Refining a nanobody against a HipA N-terminal subdomain 1 protein

The target, a HipA N-terminal subdomain 1 domain-containing protein from Fibrobacter: MNSHKIRSACVFYNNILAGYLLQNSRSYTFLYDSNYVVSQNPSIALDMPKKKRLFRSSYLFPYFQGLLPEGANKAFYCERLGIKRTDKFAMLLNLASHETIGAVTIRERSH

The starting nanobody: EVQLVESGGGVVQPGGSLRLSCAASGSSISNAIMAWYRQAPGKQRELVALIDYNGVTESADSVKGRFTISRVNAKDTVYLQMNSLRPEDTALYYCYMLLVRGGGSSQYWGQGTLVTVSS

Predicted structure:
């Protein structure tokens, strides 16, 4: 069975590994890295305090949704990249893989 | 090829205990986040517990105080100790591995082991 709807990415805050974003079917999980939790680095979002560590949601967490393009830019990027406009995870990986979107970089580490 | 093999499932009475094991082959678990997920009939697969490469654990609220995840890296094995079992814990339990290496990460799933809690 191909698990193409179960995906993961490493989330970096100011180039420091902050945690892991997972998509399992139509749900999302965010887990702070334990080294990040004990560091002096801030929570990545106000509604995602790092001391809680683990977050689950049926929708992409608002912080990450705010990194995504809207309107004509969304249509342009999705068409150019061959990504469905409803596939927020794929959009996030392709657009937030560079340090130019806030303080957060999102990378799919593959081997 | 990385493979995860679960064992230890079975039929148990309410209030009983079971210990699940997940043996990894094809890679060390030392740099992995290990977890147990479960899926009951008609429900979505849900996270039960996880343990990261530093040994720090997190559990679903529904199992806190009853289930304990642990790892023995020398054996490449992860365990789930399940105490005070309830009928709602009946599910297919899956081992999950998020392998984090310097150059990449990968996900692996086991085939699952069935836990049935009934009189």
């Amino acid at each position: 069975m191909n698990s193409h709807k179960i995906r993961s990415a490493c989330v970096f805050y100011n180039n420091i590994l902050a945690g892991y974003l997972l998509q399992n079917s139509r749900s999302y999980t965010f887990l702070y890295d334990s080294n990040y939790v004990v560091s002096q680095n801030p929570s990545i979002a106000l509604d995602m305090p790092k001391k809680k560590r683990l977050f689950r949601s049926s929708y992409l967490f608002p912080y990450f949704q705010g990194l995504l393009p809207e309107g004509a830019n969304k249509a342009f990027y999705c068409e150019r990249l061959g990504i469905k406009r409803t596939d927020k995870f794929a959009m996030l990986l392709n657009l937030a893989s560079h340090e130019t979107i806030g303080a957060v970089t999102i990378r799919e580490r593959s081997h | 090829e990385v493979q995860l093999v679960e064992s230890g499932g079975g039929v148990v009475q309410p209030g009983g205990s079971l210990r699940l094991s997940c043996a990894a082959s094809g890679s060390s678990i030392s740099n992995a986040i290990m977890a147990w997920y479960r899926q009951a009939p008609g429900k979505q697969r849900e996270l039960v517990a996880l343990i990261d490469y530093n040994g720090v654990t997190e559990s679903a609220d529904s199992v806190k105080g009853r289930f304990t995840i642990s790892r023995v890296n020398a054996k490449d094995t992860v365990y789930l100790q399940m105490n005070s079992l309830r009928p709602e814990d009946t599910a297919l339990y899956y081992c999950y591995m998020l392998l984090v290496r310097g150059g990449g990460s990968s996900q692996y799933w086991g085939q699952g082991t069935l836990v049935t809690v009934s009189s």

The site spans the target's strand residues Y20 and L31, a polar patch at D33, S34, N35 and R53, and both ends of the chain. The nanobody's CDR2 loop faces the polar patch, while CDR3 reaches the target's I6, Y20 and tail. Numbering is sequential along each chain, not an antibody scheme, and every edit is to the binder. All structures and binding changes here are computational predictions, not observations.

Q: Round 1 makes I33V and Y53R. The binder's I33 packs against target Y20 and L31, and its Y53 hydrogen-bonds to target Y20 and D33. How does the pair fare?

A: It is predicted to bind more weakly than the start, which remains the running best. No reliable pose emerges. Valine may leave a gap, or arginine may fit poorly where a flat ring sat.

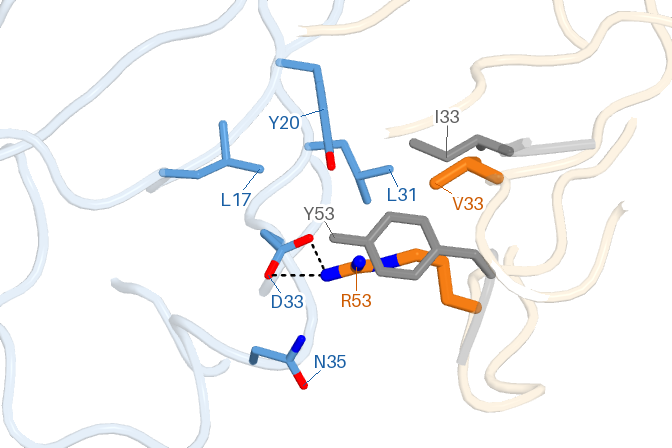
Y53R and I33V near target Y20, L31 and D33, with old side chains gray, new ones orange and target residues blue. Throughout, dashed lines are the polar contacts of just the one model drawn; the discussion ignores those that don't recur across predictions.

Q: The binder's D52 hydrogen-bonds to target S34 and forms a salt bridge with target R53, while its N54 hydrogen-bonds to target S34 and N35. What follows from D52T and N54Y in round 2?

A: The modelled interface deteriorates sharply, and the binder's placement becomes uncertain. Threonine cannot form the salt bridge, and tyrosine may be too bulky for this polar patch.

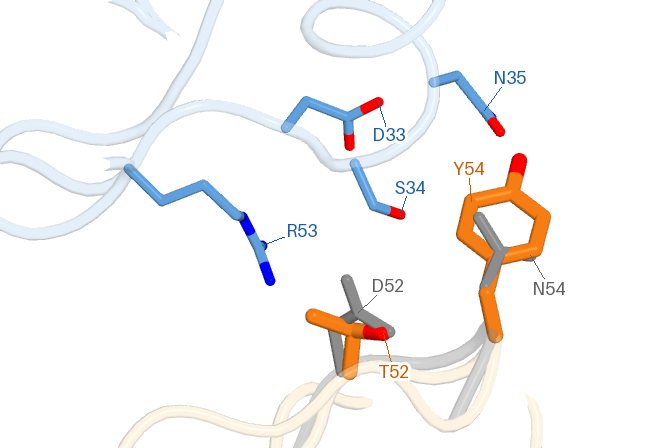
N54Y and D52T laid onto the earlier pose, near target S34, N35 and R53.

Q: Round 3 tries L50F and R101H. The binder's L50 rests on target L31, and its R101 hydrogen-bonds to target H111. What is the effect?

A: Much weaker binding is predicted, with no trustworthy pose. Phenylalanine might crowd target L31, or histidine might fall short of the tail.

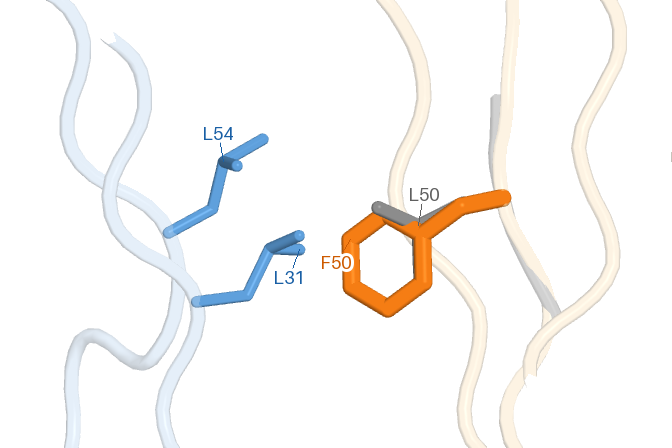
L50F beside target L31 and L54.

Q: Round 4 combines Y53R with G104P. The binder's Y53 bonds to target Y20 and D33, and its G104 only grazes target R109. What happens?

A: This variant is predicted to bind more weakly and has no settled pose. Sharing Y53R with round 1 makes that edit suspect, though proline could also distort CDR3.

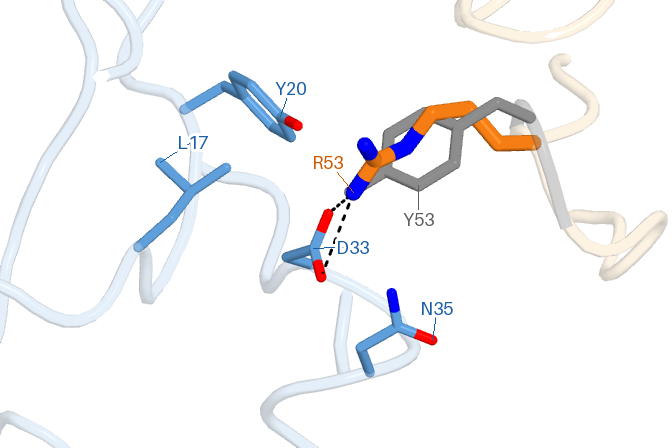
Y53R near target Y20, D33 and N35.

Q: The binder's G103 just brushes target S110. What does G103D do in round 5?

A: Predicted binding is about unchanged, so the start remains the running best. The aspartate lies near target R107 and R109, but probably touches them too lightly for the opposite charges to help.

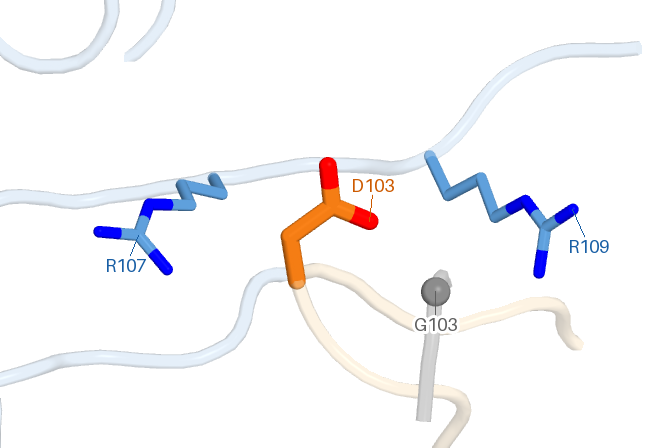
G103D near target R107 and R109, with the old binder laid onto the new pose.

Q: Round 6 makes G104T and Q107N. The binder's G104 skims target R109, while its Q107 packs on target I6 and hydrogen-bonds to that residue's backbone. How does the design respond?

A: The modelled interface improves, and this becomes the running best. N107 keeps the glutamine's contacts and adds a hydrogen bond to target S8, while T104 lightly touches target C10, R107 and R109. The binder's Y96 and L98 gain packing on target I6 and L22, respectively. The shorter amide may draw CDR3 closer, though neither edit is tested alone.

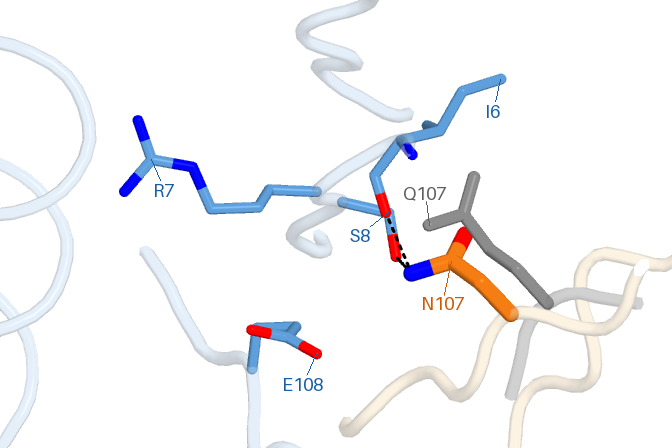
Q107N beside target I6, R7 and S8.

Q: The binder's Y53 hydrogen-bonds to target Y20 and D33, and its V56 leans on target S34 and R53. What comes of Y53F and V56I in round 7?

A: The pair is predicted to bind far more weakly, and no dependable pose is found. Phenylalanine lacks tyrosine's hydrogen-bonding hydroxyl, a plausible cause, but the larger isoleucine could also crowd the patch.

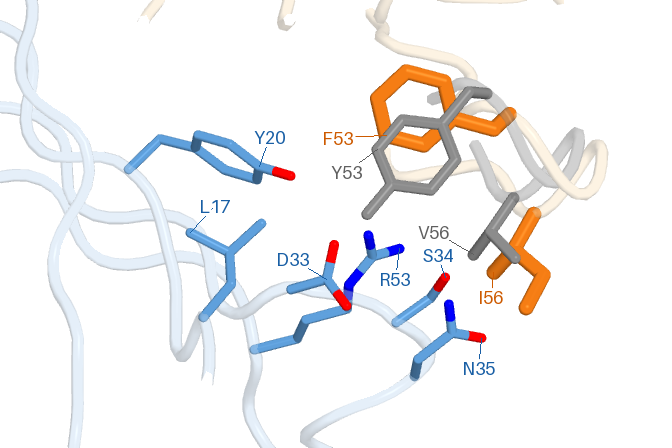
Y53F and V56I near target Y20, D33, S34 and R53.

Q: Round 8 introduces L50R and L98F. The binder's L50 packs against target L31, and its L98 against target Y20 and L22. What results?

A: The modelled interface deteriorates badly, leaving the pose in doubt. Arginine brings charge to a nonpolar contact and phenylalanine adds bulk, so either may disturb the packing.

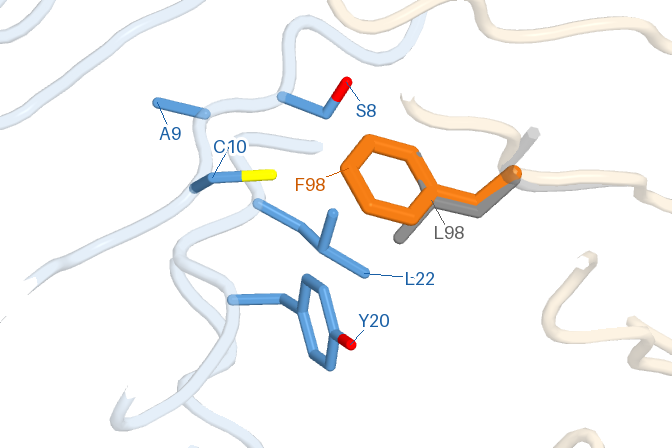
L98F laid onto the earlier pose, near target S8, Y20 and L22.

Q: In the running best, the binder's S105 hydrogen-bonds to target S8. What does S105T change in round 9?

A: It is predicted to bind more tightly and is carried forward. T105 hydrogen-bonds to both the side chain and backbone of target S8 and packs on target A9. Threonine keeps the hydroxyl and adds a methyl group, which probably fits the strand more snugly.

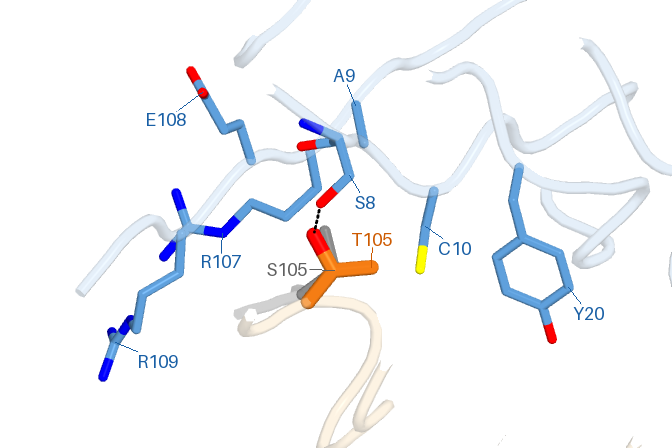
S105T beside target S8, A9 and C10.

Q: Round 10 makes T57P, V100I and G102R. The binder's V100 packs on target Y20, while its T57 and G102 have no lasting target contact. How do they fare together?

A: Tighter binding is predicted, and all three join the running best. I100 still packs on target Y20, and neither P57 nor R102 makes steady contact. The contacts do not explain the gain, though fuller packing or stiffer loops might.

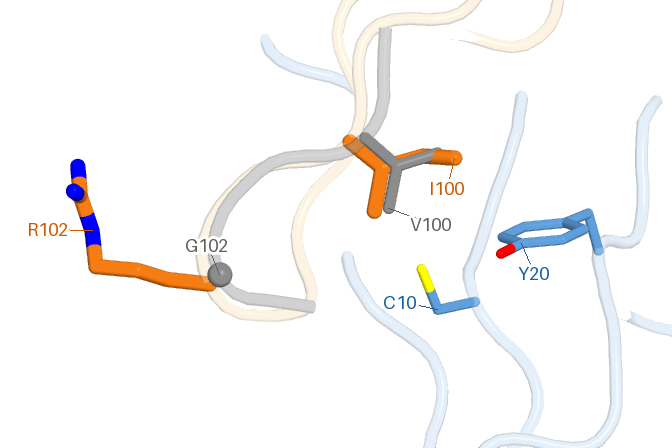
V100I and G102R with target C10 and Y20.

Q: The binder's T105 hydrogen-bonds to target S8 and packs on target A9. What happens with T105L in round 11?

A: The modelled interface holds about level, and threonine stays. Leucine trades those hydrogen bonds for packing along target S8, A9 and C10. The binder's L47 gains contact with target R56, but its Y53 loses the bond to target Y20 and its Y96 leaves target L22. Gains and losses seem to cancel.

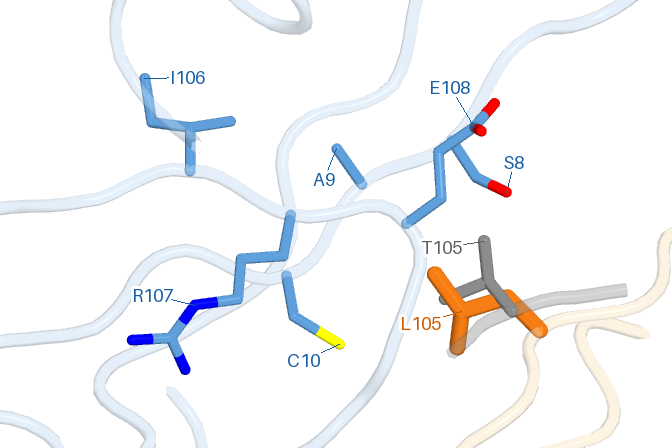
T105L along target S8, A9 and C10.

Q: Round 12 tries Y96R, T104I and S106A. The binder's Y96 packs on target I6 and L22. Its T104 and S106 graze target R109, with T104 also near target C10 and I106. What is the outcome?

A: Far weaker binding is predicted. R96 keeps target L22 and bonds to the backbone of target Q23, but leaves target I6. I104 packs on target R109, which A106 only brushes. The framework gains contacts with target N24 and R26, while the binder's N107 and W109 lose hydrogen bonds to the backbone of target I6 and H4. Loosening the hold on the target's N-terminus may be the main cost.

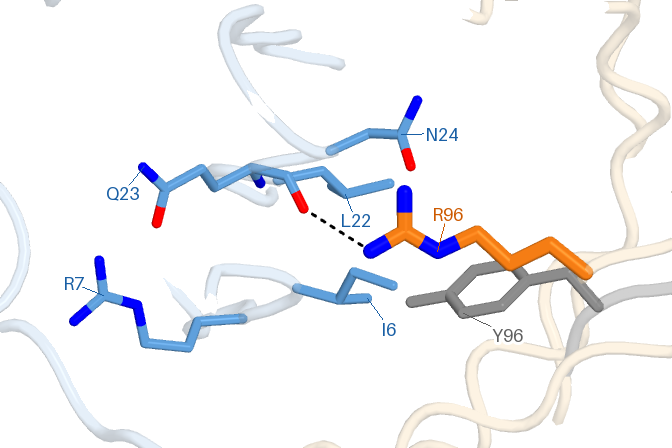
Y96R near target I6, L22 and Q23.

Q: The binder's D52 bonds to target S34 and pairs with target R53, and its L98 packs on target Y20. What do D52W and L98V bring in round 13?

A: The modelled interface deteriorates greatly, with no convincing pose. Tryptophan puts a large uncharged ring where a small acid sat, and valine may not reach target Y20.

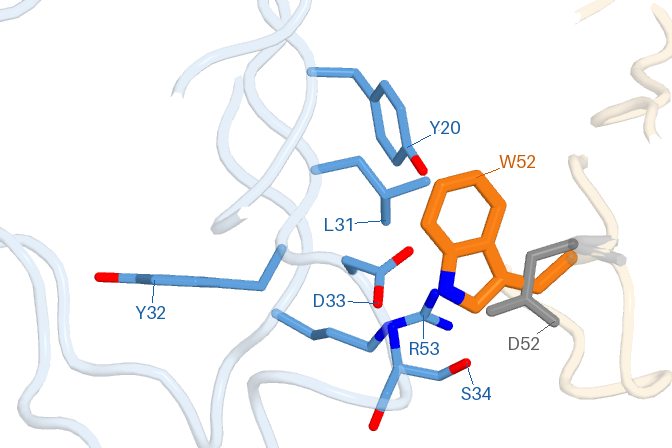
D52W laid onto the earlier pose, near target D33, S34 and R53.

Q: Round 14 pairs Y96V with N107M. The binder's Y96 covers target I6 and L22, and its N107 packs on target I6 and hydrogen-bonds to that residue's backbone and to target S8. How does this compare?

A: The design is predicted to bind more weakly. V96 makes no steady contact, and M107 keeps only the packing. The binder's Y37 picks up target I6, but its L98 slips off target Y20. Valine is probably too short, and methionine cannot replace the amide's hydrogen bonds.

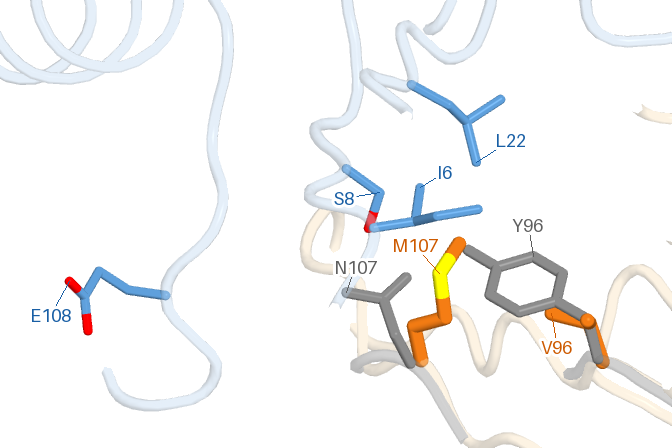
N107M and Y96V near target I6, S8 and L22.

Q: The binder's I33 packs on target Y20 and L31. Its E58 packs on target R53 and L54 and forms a salt bridge with that arginine. What follows from I33L and E58D in round 15?

A: The modelled interface deteriorates. L33 keeps only target L31, while D58 retains the salt bridge and target L54 but stops packing on target R53. The binder's Y37 gains target N24, but its Y53 and Y96 lose target Y20 and L22, respectively. Shape and length seem to matter even when the chemistry is conserved.

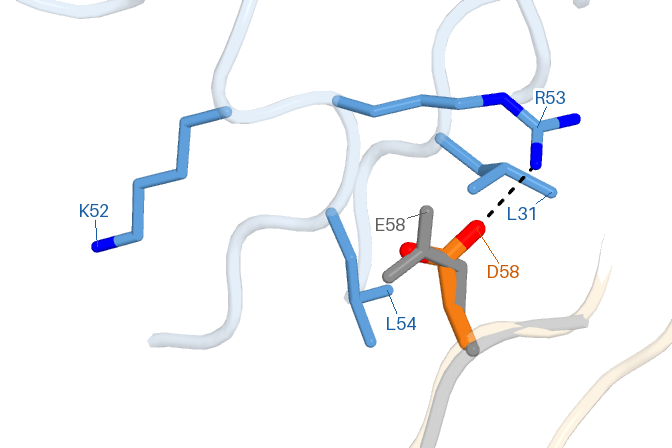
E58D beside target R53 and L54.

Q: Round 16 makes T104S and T105V. The binder's T104 lightly touches target C10, I106 and R109, and its T105 bonds to target S8 and packs on target A9. What is the effect?

A: Weaker binding is predicted. S104 packs on target R109 and V105 on target S8 and A9, while the binder's Y53, V56 and Y96 lose contacts with target Y20, S34 and L22, respectively. Valine may forfeit the hydrogen bonds without gaining leucine's reach, though the serine could contribute.

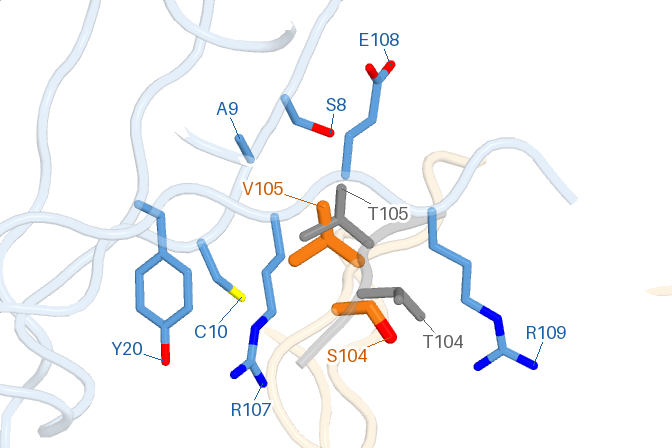
T105V and T104S near target S8, A9 and R109.

Q: The binder's D52 engages target S34 and R53, and its N107 holds target I6 and S8. How do D52W and N107K fare in round 17?

A: The variant is predicted to bind much more weakly and cannot be placed reliably. Both edits replace short hydrogen-bonding side chains. As in rounds 2 and 13, losing the aspartate is a likely but unisolated cause.

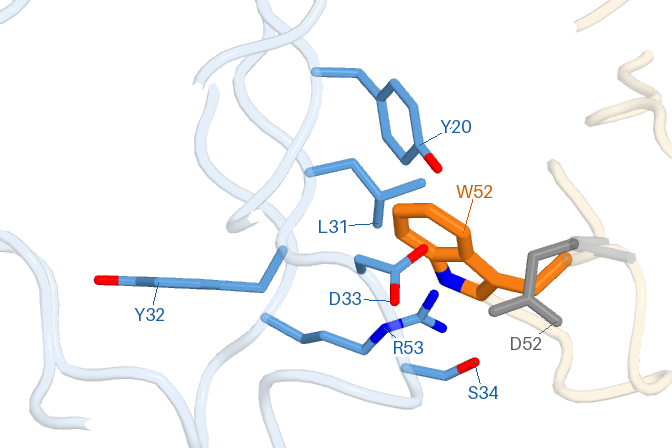
D52W laid onto the earlier pose, with target Y20, S34 and R53.

Q: Round 18 combines G103D and T105L. The binder's G103 grazes target C10 and F12, and its T105 bonds to target S8 and packs on target A9. What happens?

A: The modelled interface improves, and both edits are kept. L105 packs on target S8, A9, C10, E108 and R109 and forms a backbone-to-backbone hydrogen bond with target E108. D103 only brushes target E108 and R109. The binder's R101 gains a backbone bond to target S110, its L47 reaches target R56, its L98 moves from target Y20 to S8, and its I33 leaves target L31. Each edit was neutral alone, G103D in an earlier design, so together they may settle CDR3 against the tail.

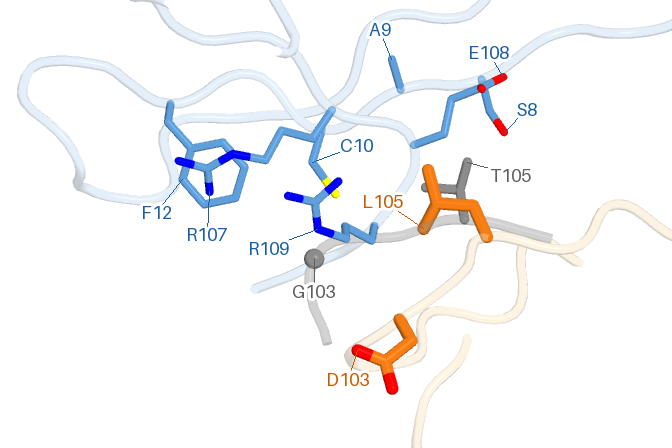
T105L and G103D near target S8, C10, E108 and R109.

The round 18 design is the best overall, with a confidently modelled interface, and is predicted to bind far more tightly than the start. It carries T57P, V100I, G102R, G103D, G104T, S105L and Q107N: EVQLVESGGGVVQPGGSLRLSCAASGSSISNAIMAWYRQAPGKQRELVALIDYNGVPESADSVKGRFTISRVNAKDTVYLQMNSLRPEDTALYYCYMLLIRRDTLSNYWGQGTLVTVSS

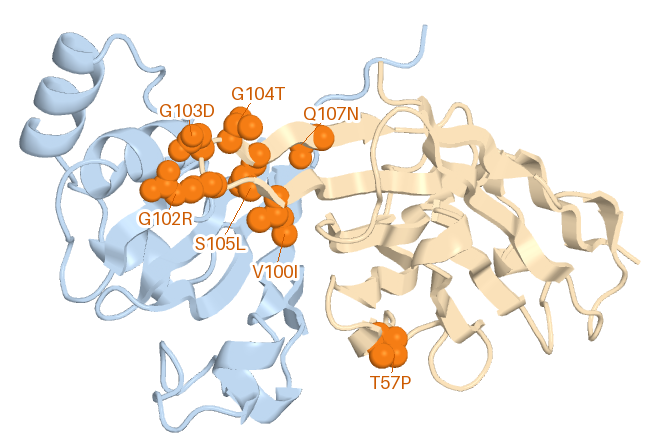
The final complex, target pale blue and binder pale orange, with side chains that differ from the start as orange spheres.

The predictions favor preserving the binder's polar CDR2 residues: an acidic D52 for target S34 and R53, Y53 with its hydroxyl for target Y20 and D33, a small amide at 54 for target S34 and N35, and a long acid at 58 for target R53. Beside them, they favor aliphatic binder residues: I33 and I100 on target Y20, L50 on target L31, and L98 by target S8.

Along the target's ends, they favor the binder's aromatic Y96 and W109 on target I6, and its short amide N107 bonding to target I6 and S8. Binder position 105 suits threonine or, better still when accompanied by D103, a leucine bridging the target's first strand and tail. In the final model, the binder's R101 and R102 hold that tail at S110 and H111, largely through backbone hydrogen bonds.

The predictions argue against bulky rings at binder positions 50, 52 and 54, arginine at 50, 53 or 96, and losing the hydrogen bonds at 53 or 107. Those edits all came with others, so each warning is an inference.